# A minibinder for a Corynebacterium BFN domain-containing protein

The target is a BFN domain-containing protein from Corynebacterium.

Target sequence: MEAVELVGVYSVGPEQYLCALLQRSSNGRCIPVWVPTHEGGELAARLSGWSPIRPRTIDAVVDLIRNSGKTVETIELSSYLEGMFMATVSFADGSELDLRASDALLLALELDHELSVDDLVASQASIYLSPEDAQRFLGAELKVIDPQESVSASGDAQADADFEELMRNLGVDDLDTGDTPDTDGDDGADEAK

Starting binder: MSAKERAIELLKKAEENLEEVSKYAKEAKELSDNEPDPKIKREVSLILFWIAKIEGAYALRKQ

Modelled complex:
């Protein structure tokens, strides 16, 4: 398993789904985790520092973990099949929780715990996005892990222009906007449910 | 054919097409990971991002 960071939650296209974008610490490649608008909106809001006045279910789960004295050992995206992620929380006493990806991301955020991905999941679900493309099309600010690969991917201004035209022709509305600024989770609050 | 029967037929065809796209995407990803030309690598990776979006949207419908 390897560490990933939640870069942010982004709206891409007119659909009612959000992208929770993860970046692998080892090589900078991305894992797009598509989540329902309601769950992604909450994740984005909490990334931006929002907290509910009254506790929600995730807050009760956090309280139960803290009050039980259990130690969270790992929070992992543990399986992937054709767009569907499953997650596993492992405790030091050997017990486990099975979660959907959105809840595992939310739990990792609320516990301030490292998020990990299974090596096979990373192999299957990772894609390369240059830092320039991530910023232009998502408003995401990626870490630059491999400067040589980043320079190579962005070294052709004509290819960049062709991609932007392709994205506009496909009807993706926010390709070049900053409505998902580089602060974590800011734009996820525009839920549609 | 009724509208219901037509809709079921279209959904079945769409699922078959998505399965084929997913097979090609797996192969393209493996080739892209080893591609030395950065322009080609970037173009393939962006297409794979959009395919991942479609797969994710479909998977969410099944949750």
């Amino acid at each position: 398993m390897e560490a990933v960071e939640l870069v942010g939650v982004y709206s891409v296209g007119p659909e009612q789904y959000l992208c929770a974008l993860l970046q692998r610490s080892s090589n900078g490649r991305c894992i797009p985790v598509w989540v329902p608008t309601h769950e992604g909106g909450e994740l984005a809001a909490r990334l931006s520092g929002w907290s509910p006045i009254r506790p929600r279910t995730i807050d009760a789960v956090v309280d139960l973990i803290r009050n039980s004295g259990k130690t969270v050992e790992t929070i992992e995206l543990s399986s992937y099949l054709e767009g569907m992620f499953m997650a596993t929380v492992s405790f030091a006493d050997g017990s486990e929780l099975d979660l959907r990806a959105s809840d595992a991301l939310l739990l990792a955020l609320e516990l301030d715990h490292e998020l990990s991905v299974d090596d096979l999941v990373a192999s299957q679900a990772s894609i390369y996005l240059s830092p320039e493309d991530a910023q232009r099309f998502l408003g995401a600010e990626l870490k630059v892990i491999d400067p040589q690969e980043s320079v190579s991917a962005s070294g052709d201004a004509q290819a960049d222009a062709d991609f932007e035209e392709l994205m506009r022709n496909l009807g993706v509305d926010d390709l070049d906007t900053g409505d998902t600024p580089d602060t974590d989770g800011d734009d996820g609050a525009d839920e549609a449910k | 054919m009724s509208a219901k029967e037509r809709a079921i037929e279209l959904l079945k065809k769409a699922e078959e097409n998505l399965e084929e796209v997913s097979k090609y995407a797996k192969e393209a990803k493996e080739l892209s990971d080893n591609e030395p030309d950065p322009k080609i690598k970037r173009e393939v990776s962006l297409i794979l991002f959009w395919i991942a979006k479609i797969e994710g949207a479909y998977a969410l419908r099944k949750q």

All structures and outcomes here are computed predictions, and none has been measured in an experiment.

## Along the binder's third helix

Can you tell whether Glu55Gln improves the binder's affinity for the target? No, predicted affinity is steady. This replacement in the binder's third helix removes a negative charge while keeping the side chain's length. Neither the starting design nor the mutant can be placed on the target with confidence, so there are no reliable contacts to compare. The start remains the best design so far.

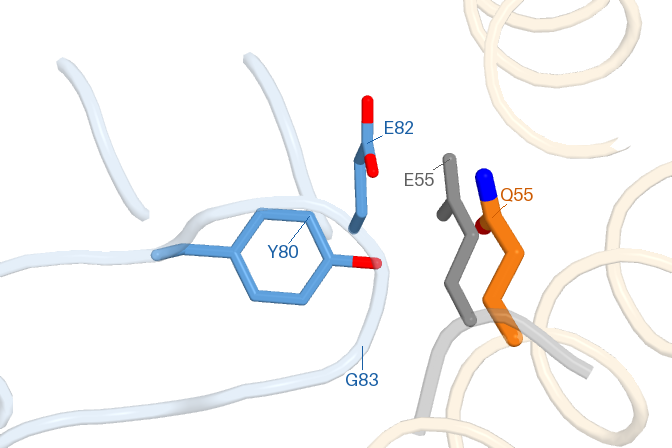
Glu55Gln near the target's Tyr80, Glu82 and Gly83, with the old side chain gray, the new one orange and target residues blue, as in all the close-ups. Dashes in these pictures mark polar contacts in a single prediction; the description keeps to bonds found in a majority of the models.

Would Lys53Ala hurt how the binder sticks to the target? No, it likely has no real effect on the computed binding. A long, positively charged side chain shrinks to a methyl group, but the binder's position stays uncertain, and the replacement is set aside.

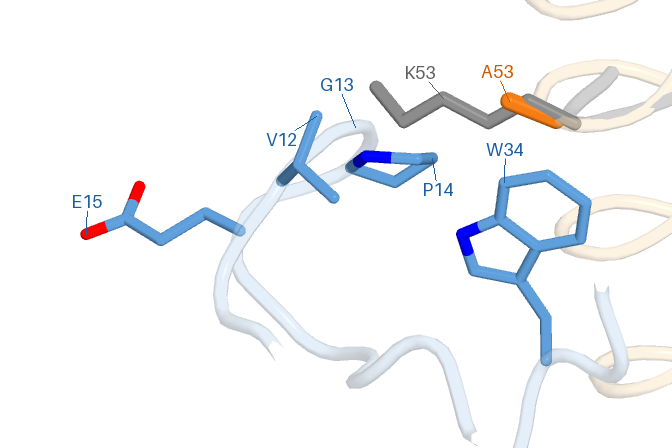
Lys53Ala with the target's Val12, Glu15 and Trp34.

After Lys39Tyr, does binding go down? No, it is predicted to stay level. Near the beginning of the third helix, a flexible charged side chain gives way to an aromatic ring. The ring offers more surface for packing, yet no dependable binding arrangement emerges, and Lys39 stays.

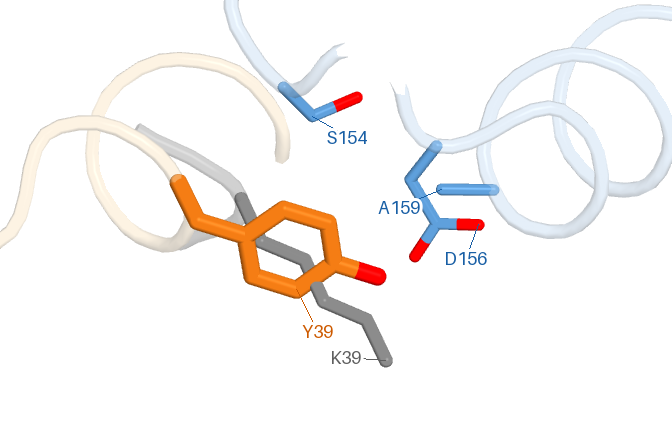
Lys39Tyr with the target's Ser154, Asp156 and Ala159.

Does Leu60Ile disrupt the binder's association with the target? No, the modelled association is unaffected. These side chains are equally large and both hydrophobic, differing in where they branch. This modest reshaping near the end of the helix leaves the docking unresolved and is not kept.

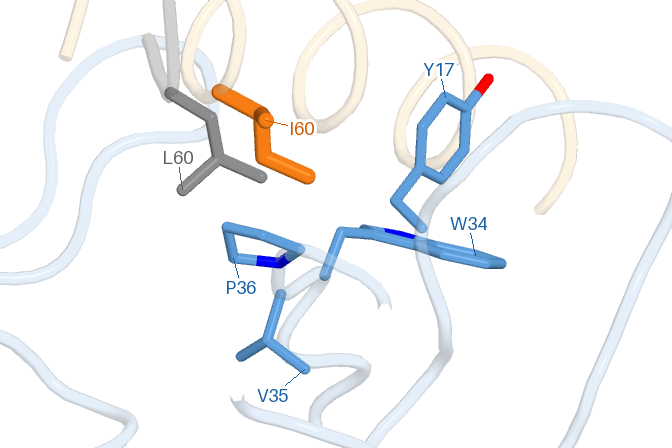
Leu60Ile with the target's Tyr17, Trp34, Val35 and Pro36.

Would Arg61Tyr count as an affinity-maturing change? No, predicted affinity stays flat. One position further along, a positive charge is traded for a ring with a hydroxyl group. Neither residue can be assigned a trustworthy partner on the target, and the start is still the best design so far.

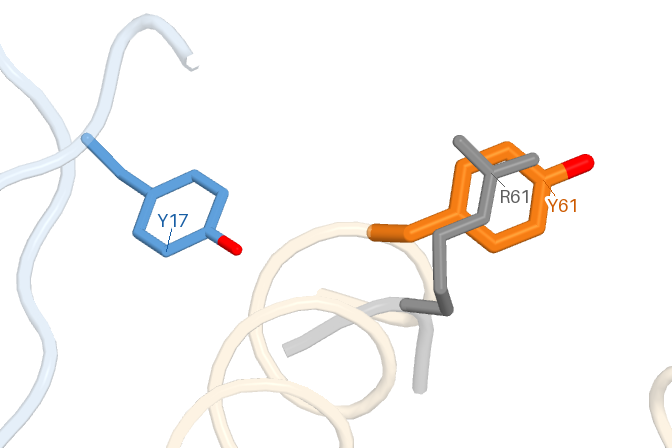
Arg61Tyr with the target's Tyr17.

## The middle and far end of the third helix

True or false: Lys53Trp strengthens binding to the target. False; binding is predicted to get weaker. Alanine was tolerated at this position, whereas the largest aromatic side chain is not. Perhaps there is too little room for a rigid double ring, although crowding is only a guess while both complexes are so uncertain. The mutant is dropped.

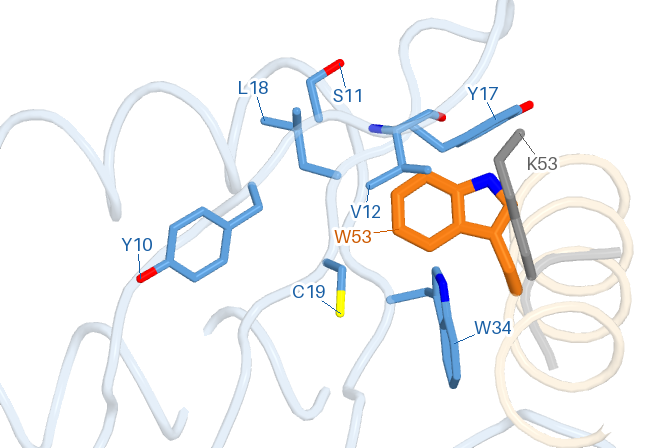
Lys53Trp with the target's Val12, Tyr17 and Trp34, the old binder laid onto the new pose.

Does Ser45Val improve affinity for the target? No, the computed affinity drops. A small polar residue in the third helix becomes a hydrophobic one that branches close to the backbone. Helices generally accommodate that shape poorly, and the hydroxyl is lost too, but no reliable contacts show whether either matters. Ser45 stays.

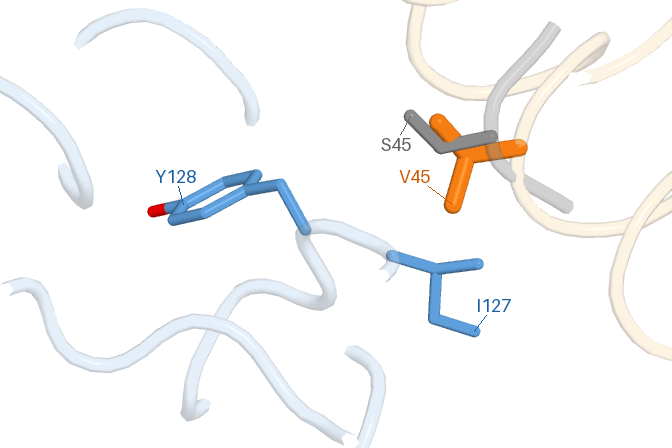
Ser45Val with the target's Ile127 and Tyr128.

Would Ala59Phe hurt the binder's hold on the target? Yes, it is predicted to hurt. Near the end of the helix, a methyl group grows into a bulky aromatic side chain. Extra hydrophobic surface pays only where there is space for it, and that space may be lacking here. With neither design clearly docked, the cause remains open, and Ala59 is kept.

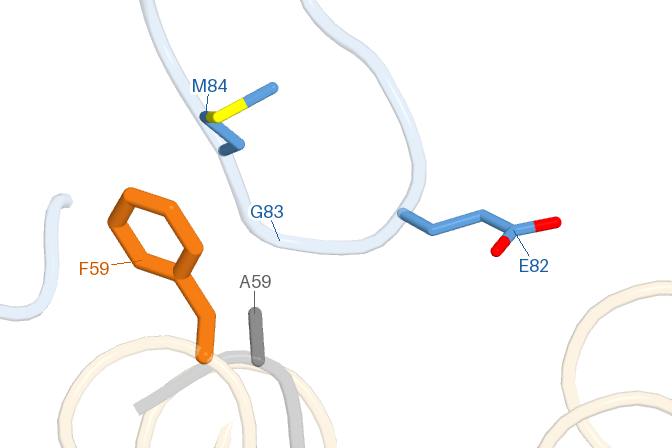
Ala59Phe with the target's Glu82, Gly83 and Met84.

With Phe49Asn, does binding go down? Yes, it goes down in the prediction. In the middle of the helix, a large nonpolar ring becomes a short polar amide. One reasonable inference is that this position needs hydrophobic surface, though neither version settles on the target firmly enough to show it. The replacement is discarded.

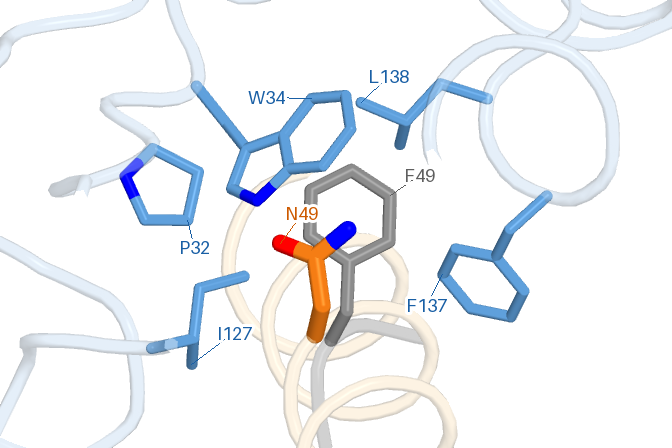
Phe49Asn with the target's Pro32, Trp34, Ile127, Phe137 and Leu138, the old binder laid onto the new pose.

## The two ends of the third helix

Does Pro38His disrupt association with the target? No, association is expected to be unaffected. Proline often suits the first turn of a helix, where its ring restrains the backbone. Histidine relaxes that restraint and adds a polar ring, but the complex stays ill-defined, and the best design so far does not change.

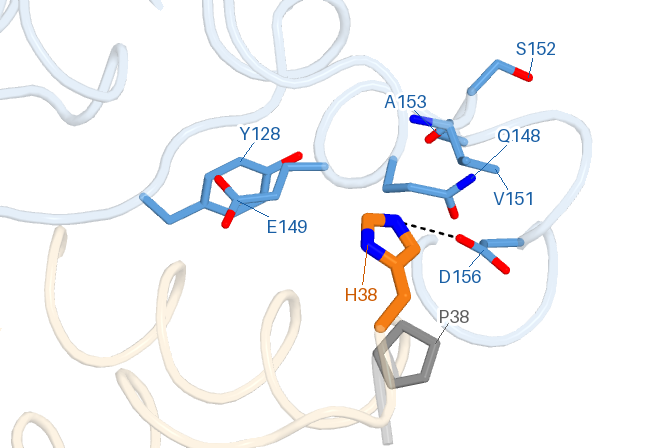
Pro38His with the target's Tyr128, Val151, Ala153 and Asp156.

Is Lys62Glu an affinity-maturing change? No, the modelled affinity stays flat. This replacement reverses the charge of the binder's next-to-last residue. Lys62 has no known partner in the poorly placed starting design, and Glu62 makes no lasting contact with the target. That fits a position where charge matters little, and the mutant is not carried forward.

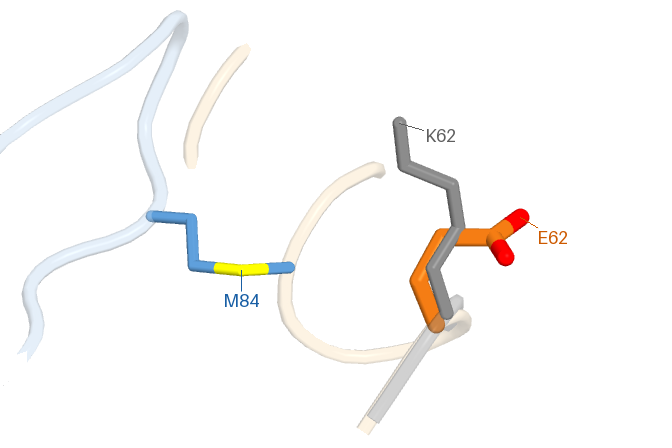
Lys62Glu with the target's Met84.

True or false: Pro38Val strengthens binding. False; predicted binding is essentially unchanged. Valine is compact and nonpolar like proline, but leaves the backbone freer. It finds no consistent partner on the target. The starting design thus tolerates both histidine and valine here without profiting from either, and it keeps Pro38.

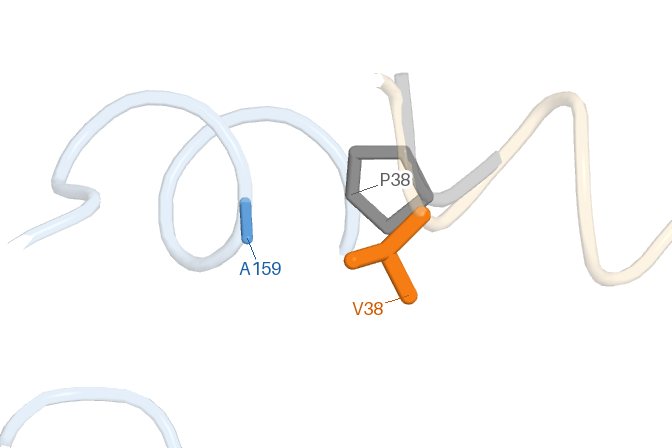
Pro38Val with the target's Ala159, the old binder laid onto the new pose.

## The central turns of the third helix

Can you say whether Phe49Tyr improves affinity? No, predicted affinity drops. The ring is preserved and only a hydroxyl is added, with the docking uncertain before and after. Asparagine and tyrosine differ greatly in size, yet both bring a polar group and both lose ground. This suggests that position 49 prefers a wholly nonpolar side chain, so Phe49 stays.

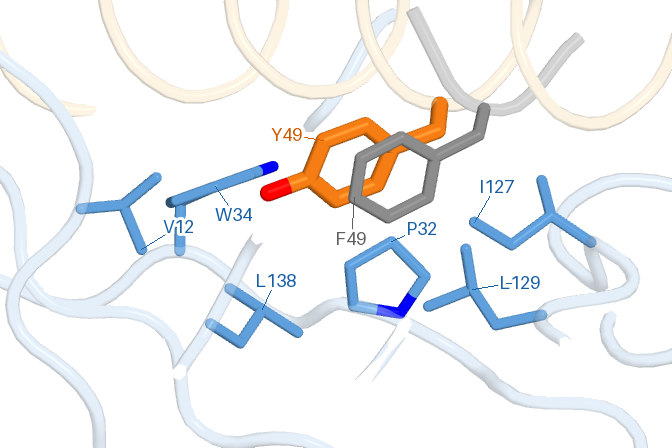
Phe49Tyr with the target's Val12, Pro32, Trp34, Ile127, Leu129 and Leu138.

Would Ala52Thr hurt how the binder sticks? No, it is actually predicted to help. With alanine, the binder has no well-defined place on the target. With threonine it does, and residue 52 hydrogen-bonds to the target's Trp34 through both its backbone and its side chain. Threonine adds a hydroxyl with little extra bulk, which plausibly helps locate the helix against that tryptophan. This mutant becomes the best design so far.

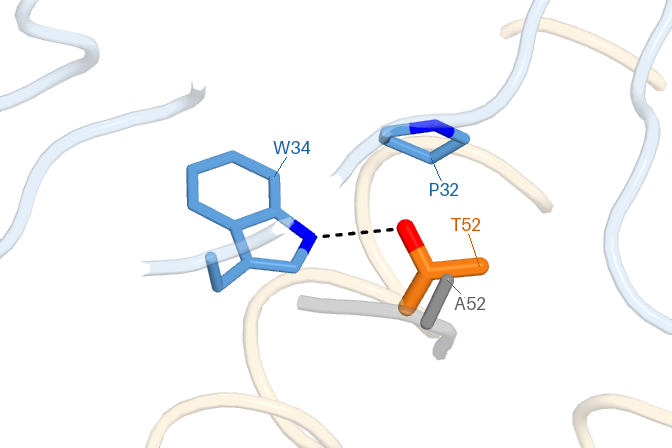
Ala52Thr with the target's Pro32 and Trp34.

If Lys53Ala is now made alongside Thr52, does binding go down? No, predicted binding goes up instead, and by a large margin. Before the replacement, Lys53 lies against the target's Val12, Tyr17 and Trp34, forms a salt bridge with the target's Glu15, and hydrogen-bonds to Tyr17 through backbone and side chain. Ala53 keeps only the packing against Trp34. Further along the helix, the binder's Leu60 gains contact with the target's Met84.

Giving up polar contacts can be worthwhile, because a lysine pays for them by shedding water and losing flexibility. Here the smaller residue may also let the helix sit more closely, which would fit both the new Leu60 contact and the earlier loss with tryptophan. The same replacement made no real difference in the starting design, so its benefit appears to depend on Thr52. Ala52Thr + Lys53Ala is now the best design so far.

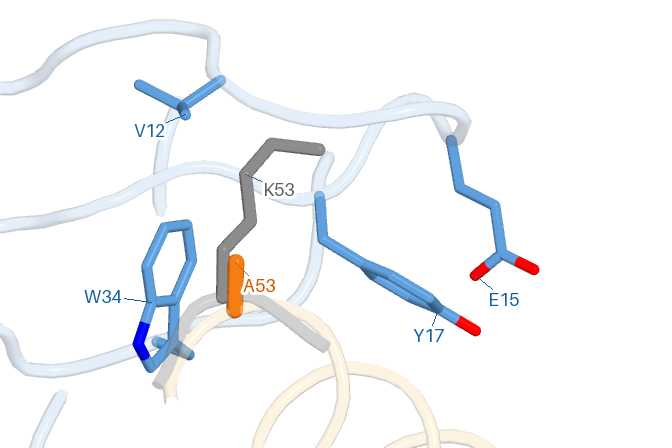
Lys53Ala with the target's Val12, Glu15, Tyr17 and Trp34.

## The second helix and the start of the third

Does Val21Ala disrupt association with the target? Yes, the modelled association is severely disrupted, and the binder no longer has a reliable placement. Val21, in the binder's second helix, makes no sustained contact with the target, so lost contacts at this position cannot explain the result. It may instead help pack the binder's own helices, where a smaller side chain would leave a gap. Val21 is retained.

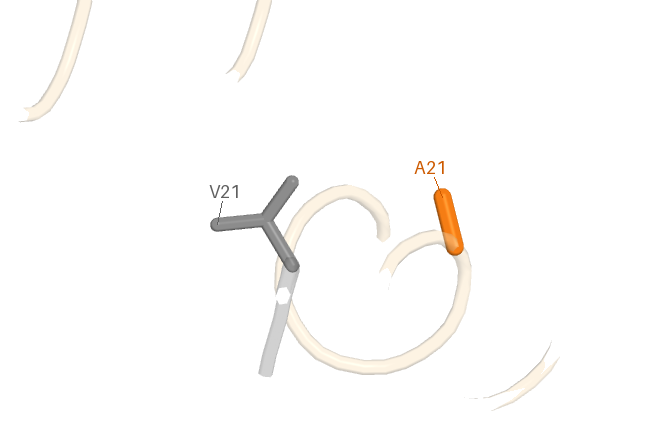
Val21Ala, with the mutant laid onto the earlier design's pose and no target residue close enough to be drawn.

Would Pro38Lys mature the binder's affinity? No, it is predicted to erode affinity sharply. In the best design so far, Pro38 rests against the target's Val151; with lysine, the whole docking becomes uncertain. Losing that nonpolar contact, loosening the helix's first turn and adding a positive charge could each contribute. Histidine and valine were tolerated, but only in a design with no settled position to lose, so they cannot separate these explanations. Pro38 stays.

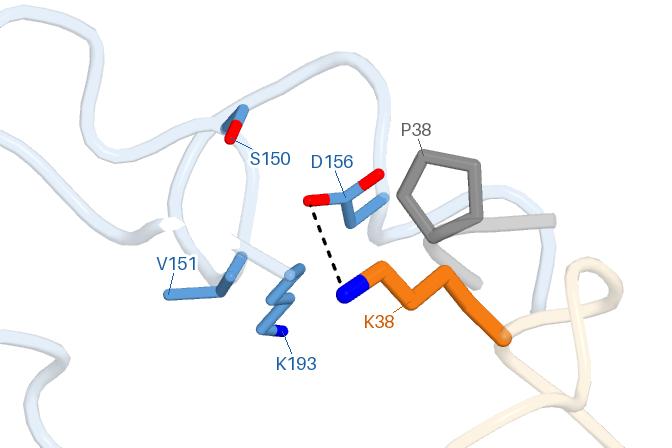
Pro38Lys with the target's Ser150, Val151, Asp156 and Lys193.

## The whole interface

The best design overall is Ala52Thr + Lys53Ala. Its predicted binding is far better than that of the start, and its interface is modelled with confidence.

Final binder: MSAKERAIELLKKAEENLEEVSKYAKEAKELSDNEPDPKIKREVSLILFWITAIEGAYALRKQ

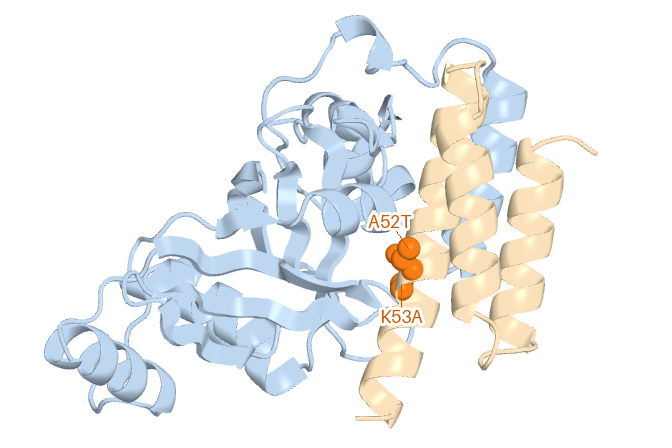
The whole final complex, with the target pale blue, the binder pale orange and the side chains that differ from the start as orange spheres.

The predictions favor a largely hydrophobic face on the binder's third helix. At its center, Phe49 sits among the target's Val12, Cys19, Pro32, Trp34, Ile127 and Leu138, nonpolar surroundings that would account for the losses with asparagine and tyrosine. The binder's Leu46 meets the target's Phe137, Phe163 and Met167, and its Trp50 meets Val12, Leu170 and Val172, although neither position was varied.

Beside the target's Trp34, the favored pair is threonine at 52 and alanine at 53. In the final complex Thr52 keeps only its backbone hydrogen bond to Trp34, so its hydroxyl may not be the whole reason it helps. Further on, the binder's small Ala59 touches the target's Met84, while Leu60 reaches Tyr17, Trp34, Val35, Pro36 and Met84. At the other end of the helix, Pro38 packs against the target's Val151.

Around this core, the binder's Arg42 forms a salt bridge with the target's Asp133, and its Glu55 hydrogen-bonds to Tyr80 and the backbone of Gly83. From the first helix, the binder's Ile8 and Leu11 add packing against the target's Leu166 and Leu170.

The predictions disfavor polar groups at 49, bulk at 53 and 59, valine at 45 and lysine at 38, though the replacements at 45, 49 and 59 were tried only in the starting design. They also favor keeping valine at 21, where it probably supports the fold that presents this face to the target.